Antibody variants against a Roadblock/LAMTOR2 domain protein

The target is a Roadblock/LAMTOR2 domain-containing protein, possibly just one domain of it. The site combines a helical surface with a neighbouring loop, and the binder is an antibody Fv.

Target sequence: MSEEITGILNSLKSIKGVHGAVLIEKFGLIKGSALPGWVDQEAVAAMVTLILKASQRASKELEQGQFFSAIIESEKGKILFSEIKGSILCIITTKETKLGIINLKLDAASSALEDVI

Starting design: VH: QVQLQQWGAGLLKPSETLSLTCAVYGGSFRSIFWSWIRQPPGKGLEWIGEILADLYTDYNPSLKSRVTMSVDTSKNQFSLKVSSVTAADTAVYFCARISFEGRSFDVWGKGTTVTVSS VL: QSVLTQPPSASGTPGQRVSISCSGSSSNFADETVWWYQQLPGTAPKLLIFLNNKRPSGVPDRFSGSKSGTSASLAISGLRSEDEADYYCAAGEDISDPWVFGTGTKVTVL

Computed backbone of the complex, before any changes:
């Protein structure tokens, strides 16, 4: 199971513009990881937890229902979050990667992960 | 190996502000959720709140109006203040780490006994 | 805040199996995840079980957890005198919900 997940995440990392990917359950349990060696996985788990807590609170307060996804765009890159069967797929990309292309690759990876989760 | 050391005043009068500090040794500070939990004499555990660096706090709704948590990242310390204390705030107060995987209270301080006089 | 109810006490003789239940008053407890903590007399709590049934490193496999619908359970097989302690379940249904601890169970080894 985790070897299949890691394989899918590694295939994401091989895509031009993708620095890495990680799949985390809502309580910070890492299901699989394909992050660059310079990335602190403990810090990523904390940041994903923070984003989920803040996003769920915002969605609740604004009566938008359940959180599904978010995109953070910054000076040097993008961070994408997508809910998949109770887990969060987090992808780190370059700033040059277009959102449309990222969303297509995210949809493909989500479908593959749903088959093995 | 992460260790937590905690301190603060143990005897208060009603209406005073409780103030406790917890120092973190031997591990990451800025990327970890830290928590305070209390236990009244002979009773169970009550979660007070959690904090992640200077980015996020969340408090037990029953205490939220009186509670403030803060950090001093230069000293790897986090703190609790509870305003307007009453006898109901008498308890042993524990600081704790929330694990990055599994969100578990996996490291605890030894506890600080706080007594609020009646 | 929801309430997690545990029996106030449980007992057994050395070598026996003791089980402790944890049940929630919330309608959503079936979807909640449960943790278990041990508190020896005069000490801080210690993590025993996380995410319903997982043991942290260093916790003996005679401690096991389970979750079924409206109830969670901690089992202690091969009961030992050092297992005499208070045991608490805990839950947070949603990552944004407050932590709630159970009422506690005192385990006595006869």
């Amino acid at each position: 199971m985790s070897e299949e997940i890691t394989g899918i995440l590694n295939s994401l990392k091989s895509i031009k513009g993708v620095h890495g990917a990680v799949l985390i359950e809502k309580f910070g349990l890492i299901k699989g990881s394909a992050l660059p060696g310079w990335v602190d996985q403990e810090a990523v788990a904390a940041m994903v937890t923070l984003i989920l807590k803040a996003s769920q609170r915002a969605s609740k307060e604004l009566e938008q229902g359940q959180f599904f996804s978010a995109i953070i765009e910054s000076e040097k890159g993008k961070i994408l979050f997508s809910e998949i069967k109770g887990s969060i797929l987090c992808i780190i990309t370059t700033k040059e990667t277009k959102l449309g292309i990222i969303n297509l690759k995210l949809d493909a990876a989500s479908s593959a992960l749903e088959d093995v989760i | 190996q992460v260790q937590l050391q905690q301190w603060g005043a143990g005897l208060l009068k009603p209406s005073e502000t409780l103030s406790l500090t917890c120092a973190v040794y031997g591990g990451s500070f800025r990327s970890i959720f830290w928590s305070w939990i209390r236990q009244p004499p002979g009773k169970g555990l009550e979660w007070i709140g959690e904090i992640l660096a200077d980015l996020y706090t969340d408090y037990n709704p029953s205490l939220k109006s009186r509670v403030t948590m803060s950090v001093d990242t230069s000293k790897n310390q986090f703190s609790l203040k509870v305003s307007s204390v009453t006898a109901a705030d008498t308890a042993v107060y524990f600081c704790a780490r929330i694990s990055f995987e599994g969100r578990s209270f996996d490291v605890w301080g030894k506890g600080t006994t706080v007594t609020v006089s009646s | 805040q929801s309430v997690l109810t545990q029996p106030p006490s449980a007992s057994g003789t050395p070598g026996q199996r003791v089980s402790i239940s944890c049940s929630g008053s919330s309608s959503n407890f079936a979807d909640e995840t449960v943790w278990w903590y041990q508190q020896l007399p005069g000490t801080a709590p210690k993590l025993l079980i996380f995410l319903n049934n997982k043991r942290p490193s260093g916790v003996p496999d005679r401690f096991s957890g389970s979750k079924s619908g409206t109830s969670a359970s901690l089992a202690i097989s091969g009961l030992r005198s050092e297992d005499e302690a208070d045991y608490y379940c805990a839950a947070g249904e949603d990552i944004s919900d407050p932590w709630v601890f159970g009422t506690g169970t005192k385990v006595t080894v006869l």

Every structure and outcome here comes from computational prediction, with nothing measured at the bench. Binder residues are marked heavy or light and numbered sequentially along each chain. Each trial makes a swap in the incumbent, the best design so far, and is compared with it.

1. What does heavy Ile32→Tyr do in CDR-H1? Result: The swap is predicted to be tolerated, and the starting design remains the incumbent. The isoleucine rests against target Glu42, whereas the tyrosine finds no lasting partner. Heavy Ser28 also loses its hydrogen bond to target Glu42, and heavy Ser31 its contact with target Ala43, which suggests that these interactions contribute little.

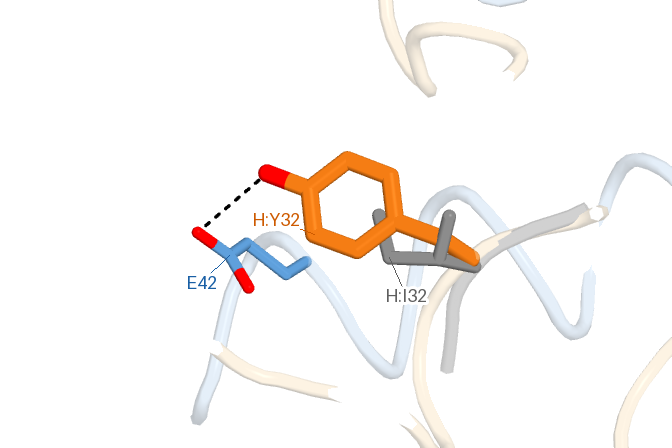
Heavy Ile32→Tyr beside target Glu42, with the old side chain in gray, the new one in orange and the target in blue. Only one of the repeated predictions is pictured each time, with dashes for its possible hydrogen bonds; the text follows the consensus of the predictions, so the two can differ.

2. How does light Ile95→Val fare in CDR-L3? Result: Predicted affinity increases, and this variant becomes the incumbent. Both residues lie against target Leu52 and Lys53 and make a backbone hydrogen bond to that lysine, but valine here touches target Phe27 in place of Thr49. Light Ser96 gains a hydrogen bond to target Gln56, and heavy Asp58 now leans on target Lys53. The smaller hydrophobic side chain may let the loop settle more closely.

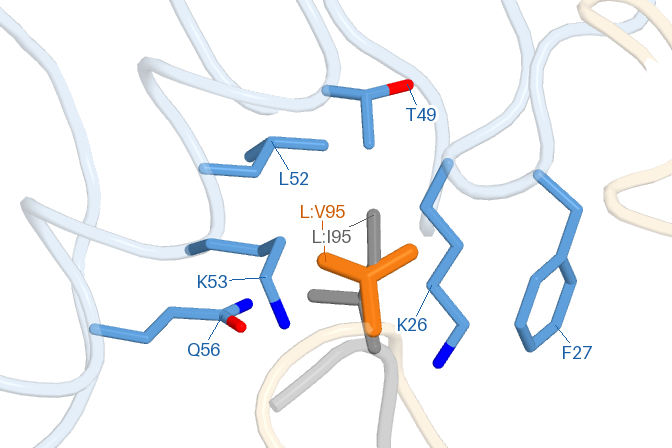
Light Ile95→Val among target Phe27, Thr49, Leu52, Lys53 and Gln56.

3. What follows from heavy Glu50→Asn in CDR-H2? Result: Predicted affinity decreases sharply, so the swap is dropped. The glutamate forms a salt bridge with target Lys53. With the shorter, neutral asparagine, the antibody cannot be placed reliably on the target, plausibly because that lysine loses a countercharge.

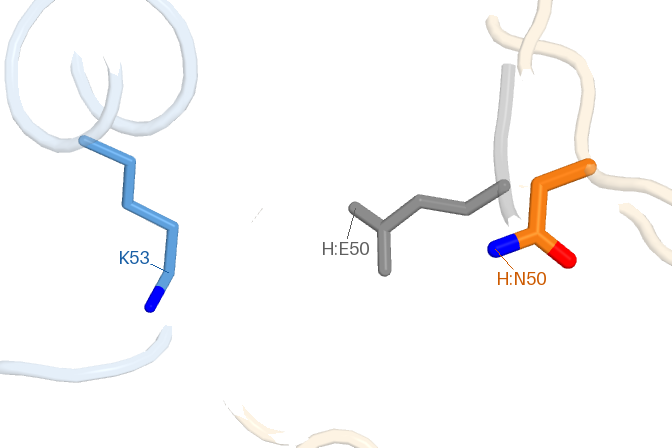
Heavy Glu50→Asn next to target Lys53.

4. What is the effect of heavy Leu52→Trp, also in CDR-H2? Result: It is predicted to be severely damaging, and leucine stays. The leucine makes a hydrophobic contact with target Leu50 on the helix. The variant has no dependable binding arrangement, so crowding by the much larger indole ring is only an inference.

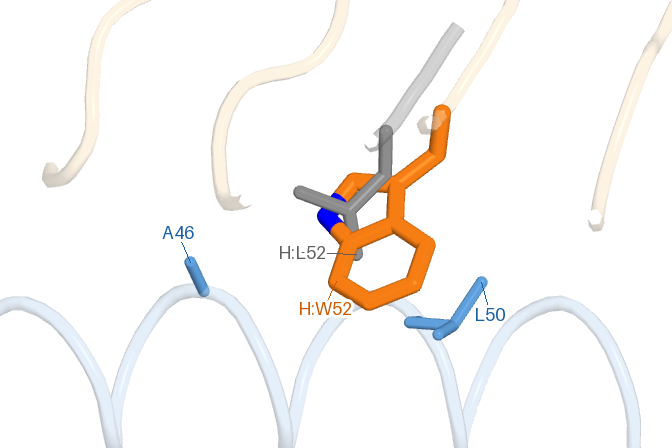
Heavy Leu52→Trp with target Ala46 and Leu50.

5. What happens with heavy Glu50→Trp? Result: A large decrease in predicted affinity leaves the incumbent in place. Tryptophan cannot form the salt bridge to target Lys53, and the modelled complex becomes uncertain. Since a small amide and a large aromatic both fare badly, the missing negative charge is the likeliest shared cause.

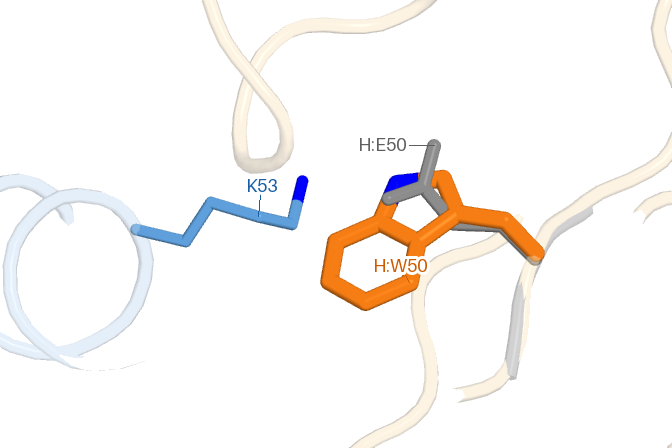
Heavy Glu50→Trp near target Lys53, with the variant laid onto the earlier design's pose.

6. How does the design respond to heavy Phe33→Tyr in CDR-H1? Result: The swap is predicted to be highly damaging and is not kept. The phenylalanine ring sits against target Thr49, Leu50 and Lys53. Tyrosine adds only a hydroxyl, yet no trustworthy pose emerges, hinting that this spot lacks room or a partner for that group.

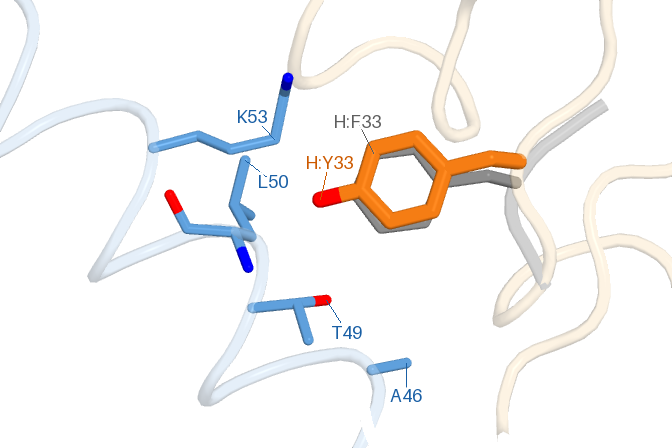
Heavy Phe33→Tyr facing target Ala46, Thr49, Leu50 and Lys53.

7. What comes of heavy Asp58→Ser in CDR-H2? Result: Predicted affinity decreases steeply, and aspartate is retained. In the incumbent it both lies against target Lys53 and forms a salt bridge with it, while the serine variant's position on the target is unresolved. Together with the heavy Glu50 swaps, this suggests that the lysine needs both acidic neighbours.

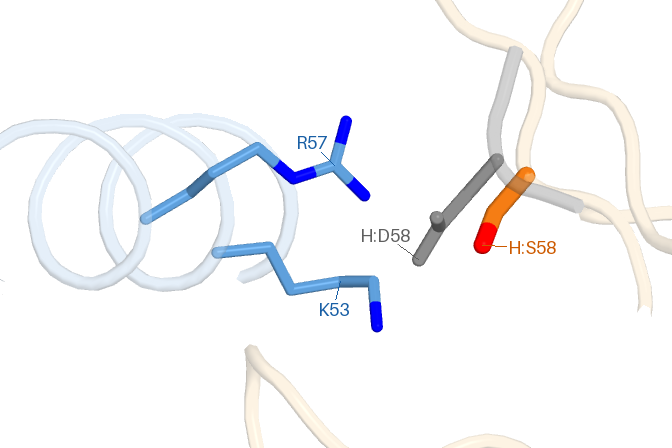
Heavy Asp58→Ser alongside target Lys53 and Arg57.

8. Where does heavy Phe33→Gln lead? Result: This swap is predicted to be very damaging, so the incumbent stands. The ring's contacts with target Thr49, Leu50 and Lys53 give way to a complex too uncertain to interpret. A flexible, polar amide is probably a poor substitute for a flat hydrophobic face.

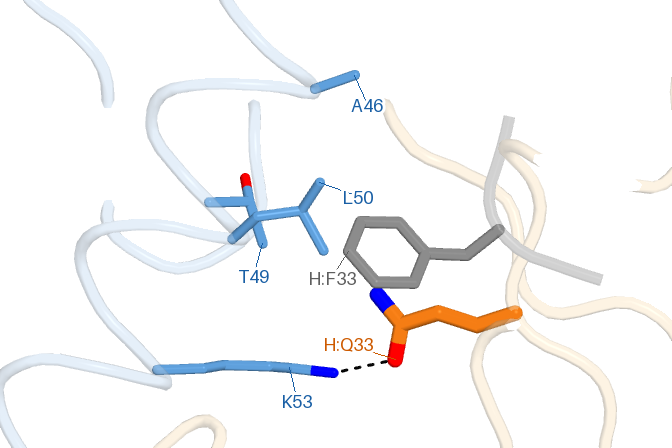
Heavy Phe33→Gln with target Ala46, Thr49, Leu50 and Lys53.

9. And what about heavy Phe33→His? Result: Predicted affinity again decreases greatly, and phenylalanine stays. Histidine offers the same helical patch a smaller, more polar ring, and it yields no reliable placement. Every replacement tried here adds polarity, so the position appears to need a nonpolar side chain of fitting shape, beyond mere aromaticity.

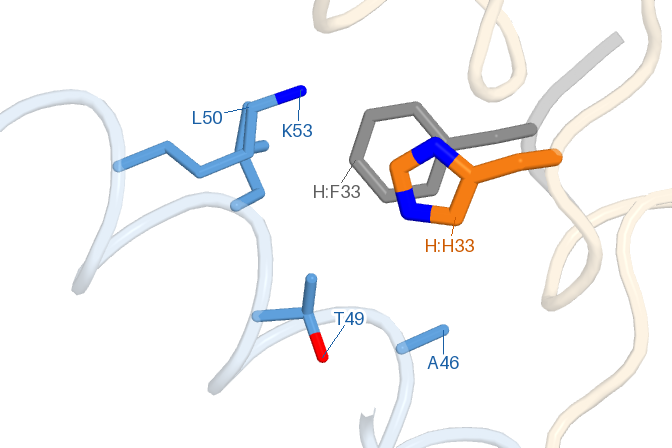
Heavy Phe33→His beside target Ala46, Thr49, Leu50 and Lys53.

10. What does light Gly92→Ala do in CDR-L3? Result: The swap is predicted to be advantageous and joins light Val95 in the incumbent. Glycine only grazes target Phe27, whereas alanine packs against it, and light Asp94 gains a hydrogen bond to target Gln56. The added methyl may fill a small gap beside the target's ring and could also steady the binder's loop.

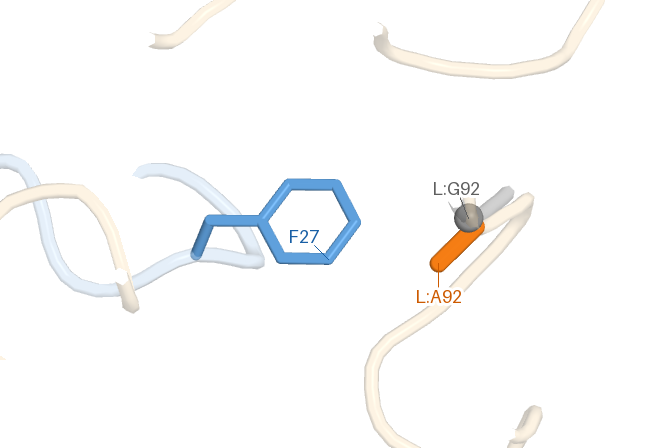
Light Gly92→Ala next to target Phe27.

11. How does light Asp31→Trp fare in CDR-L1? Result: Predicted affinity is essentially unchanged, and the swap is not carried forward. The aspartate only brushes target Lys26, and the tryptophan makes no consistent contact. This position seems too peripheral for extra hydrophobic surface to count.

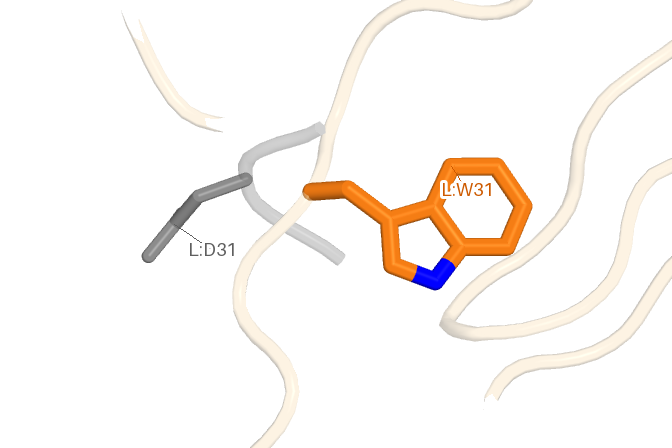
Light Asp31→Trp, with the old binder laid onto the new pose and no target residue near enough to draw.

12. What is the effect of heavy Gly102→Glu in CDR-H3? Result: It is predicted to be damaging, so glycine remains. The glycine's backbone hydrogen-bonds to that of target Phe27, while glutamate merely skims target Leu29. Heavy Glu101 loses its packing with target Leu29, and heavy Asp58 its packing and salt bridge with target Lys53, although light Asp94 gains a salt bridge to target Lys60. A side chain here may disturb the close backbone pairing and shift the antibody.

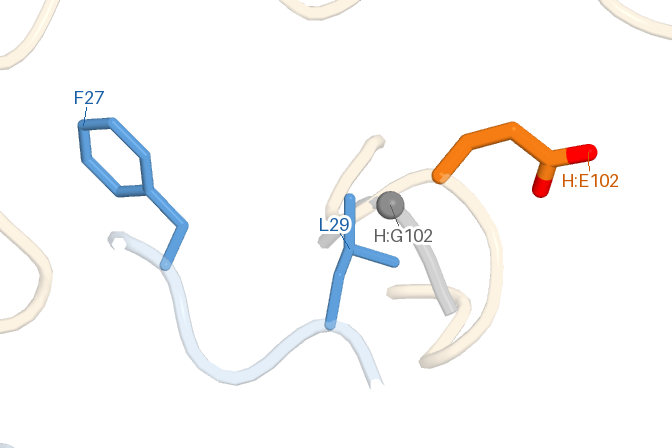
Heavy Gly102→Glu near target Phe27 and Leu29.

13. What happens with heavy Phe100→Lys in CDR-H3? Result: Lysine is predicted to be tolerated, without displacing the incumbent. It touches target Glu42 as the phenylalanine does and adds a salt bridge to it, while light Asp94 stops packing against target Gln56. The ring thus seems dispensable, and the new charge pair may only repay the cost of shedding water.

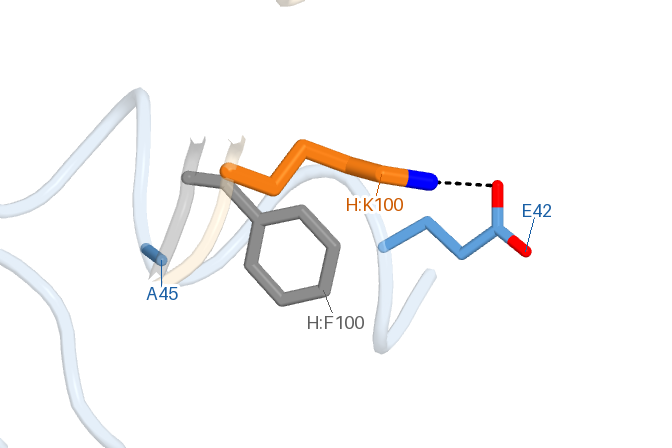
Heavy Phe100→Lys with target Glu42 and Ala45.

14. How does the design respond to heavy Phe100→Asn? Result: Predicted affinity increases greatly, making this the incumbent. Where phenylalanine rests on target Glu42, asparagine hydrogen-bonds to that residue's backbone and touches target Ala46. Heavy Phe33 now reaches target Ala46 too, and heavy Tyr56 gains packing with target Ala54 and Arg57, though light Asp94 loses its packing with target Gln56. A compact polar residue may let the heavy chain sit closer along the helix.

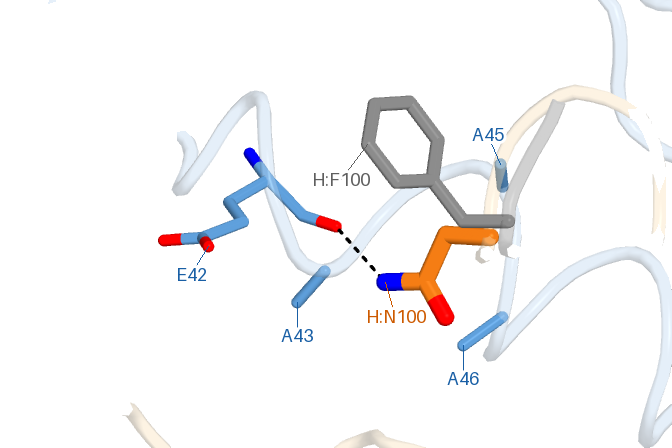
Heavy Phe100→Asn among target Glu42, Ala43, Ala45 and Ala46.

The best design overall carries light Ile95→Val, light Gly92→Ala and heavy Phe100→Asn. It ranks far above the start, and its interface is modelled with confidence.

Final design: VH: QVQLQQWGAGLLKPSETLSLTCAVYGGSFRSIFWSWIRQPPGKGLEWIGEILADLYTDYNPSLKSRVTMSVDTSKNQFSLKVSSVTAADTAVYFCARISNEGRSFDVWGKGTTVTVSS VL: QSVLTQPPSASGTPGQRVSISCSGSSSNFADETVWWYQQLPGTAPKLLIFLNNKRPSGVPDRFSGSKSGTSASLAISGLRSEDEADYYCAAAEDVSDPWVFGTGTKVTVL

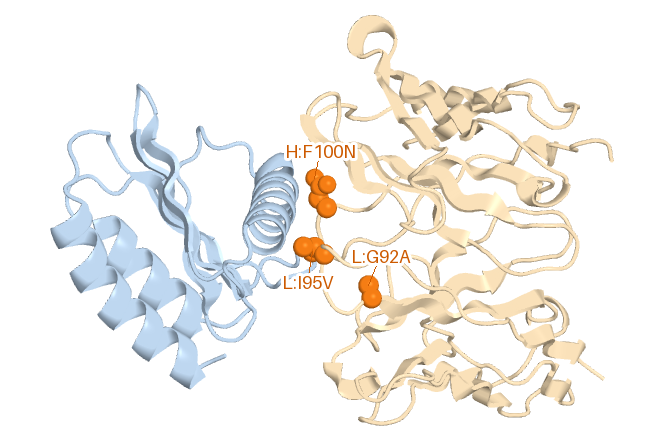
The whole final complex, with the target in pale blue, the binder in pale orange and the side chains that differ from the start as orange spheres.

What does this target want from a binder? Along the helix, the predictions favor acidic side chains at heavy 50 and 58 to meet target Lys53, with heavy Phe33 and Leu52 supplying nonpolar contact around target Leu50. At heavy 100 they prefer asparagine, small and able to hydrogen-bond to the target backbone, over phenylalanine or lysine.

At the target's loop, they favor small hydrophobic residues, light Ala92 and Val95, against target Phe27, with heavy Gly102 pairing backbone to backbone. Light Thr33, Trp35 and Leu51 and heavy Arg103 also surround that phenylalanine, though no trial tests them. Heavy 32 and light 31 each accept a large aromatic without predicted gain. The changes to avoid, by these predictions, are removing either acid beside target Lys53, adding polarity at heavy 33, adding much bulk at heavy 52 and putting a long, charged side chain at heavy 102.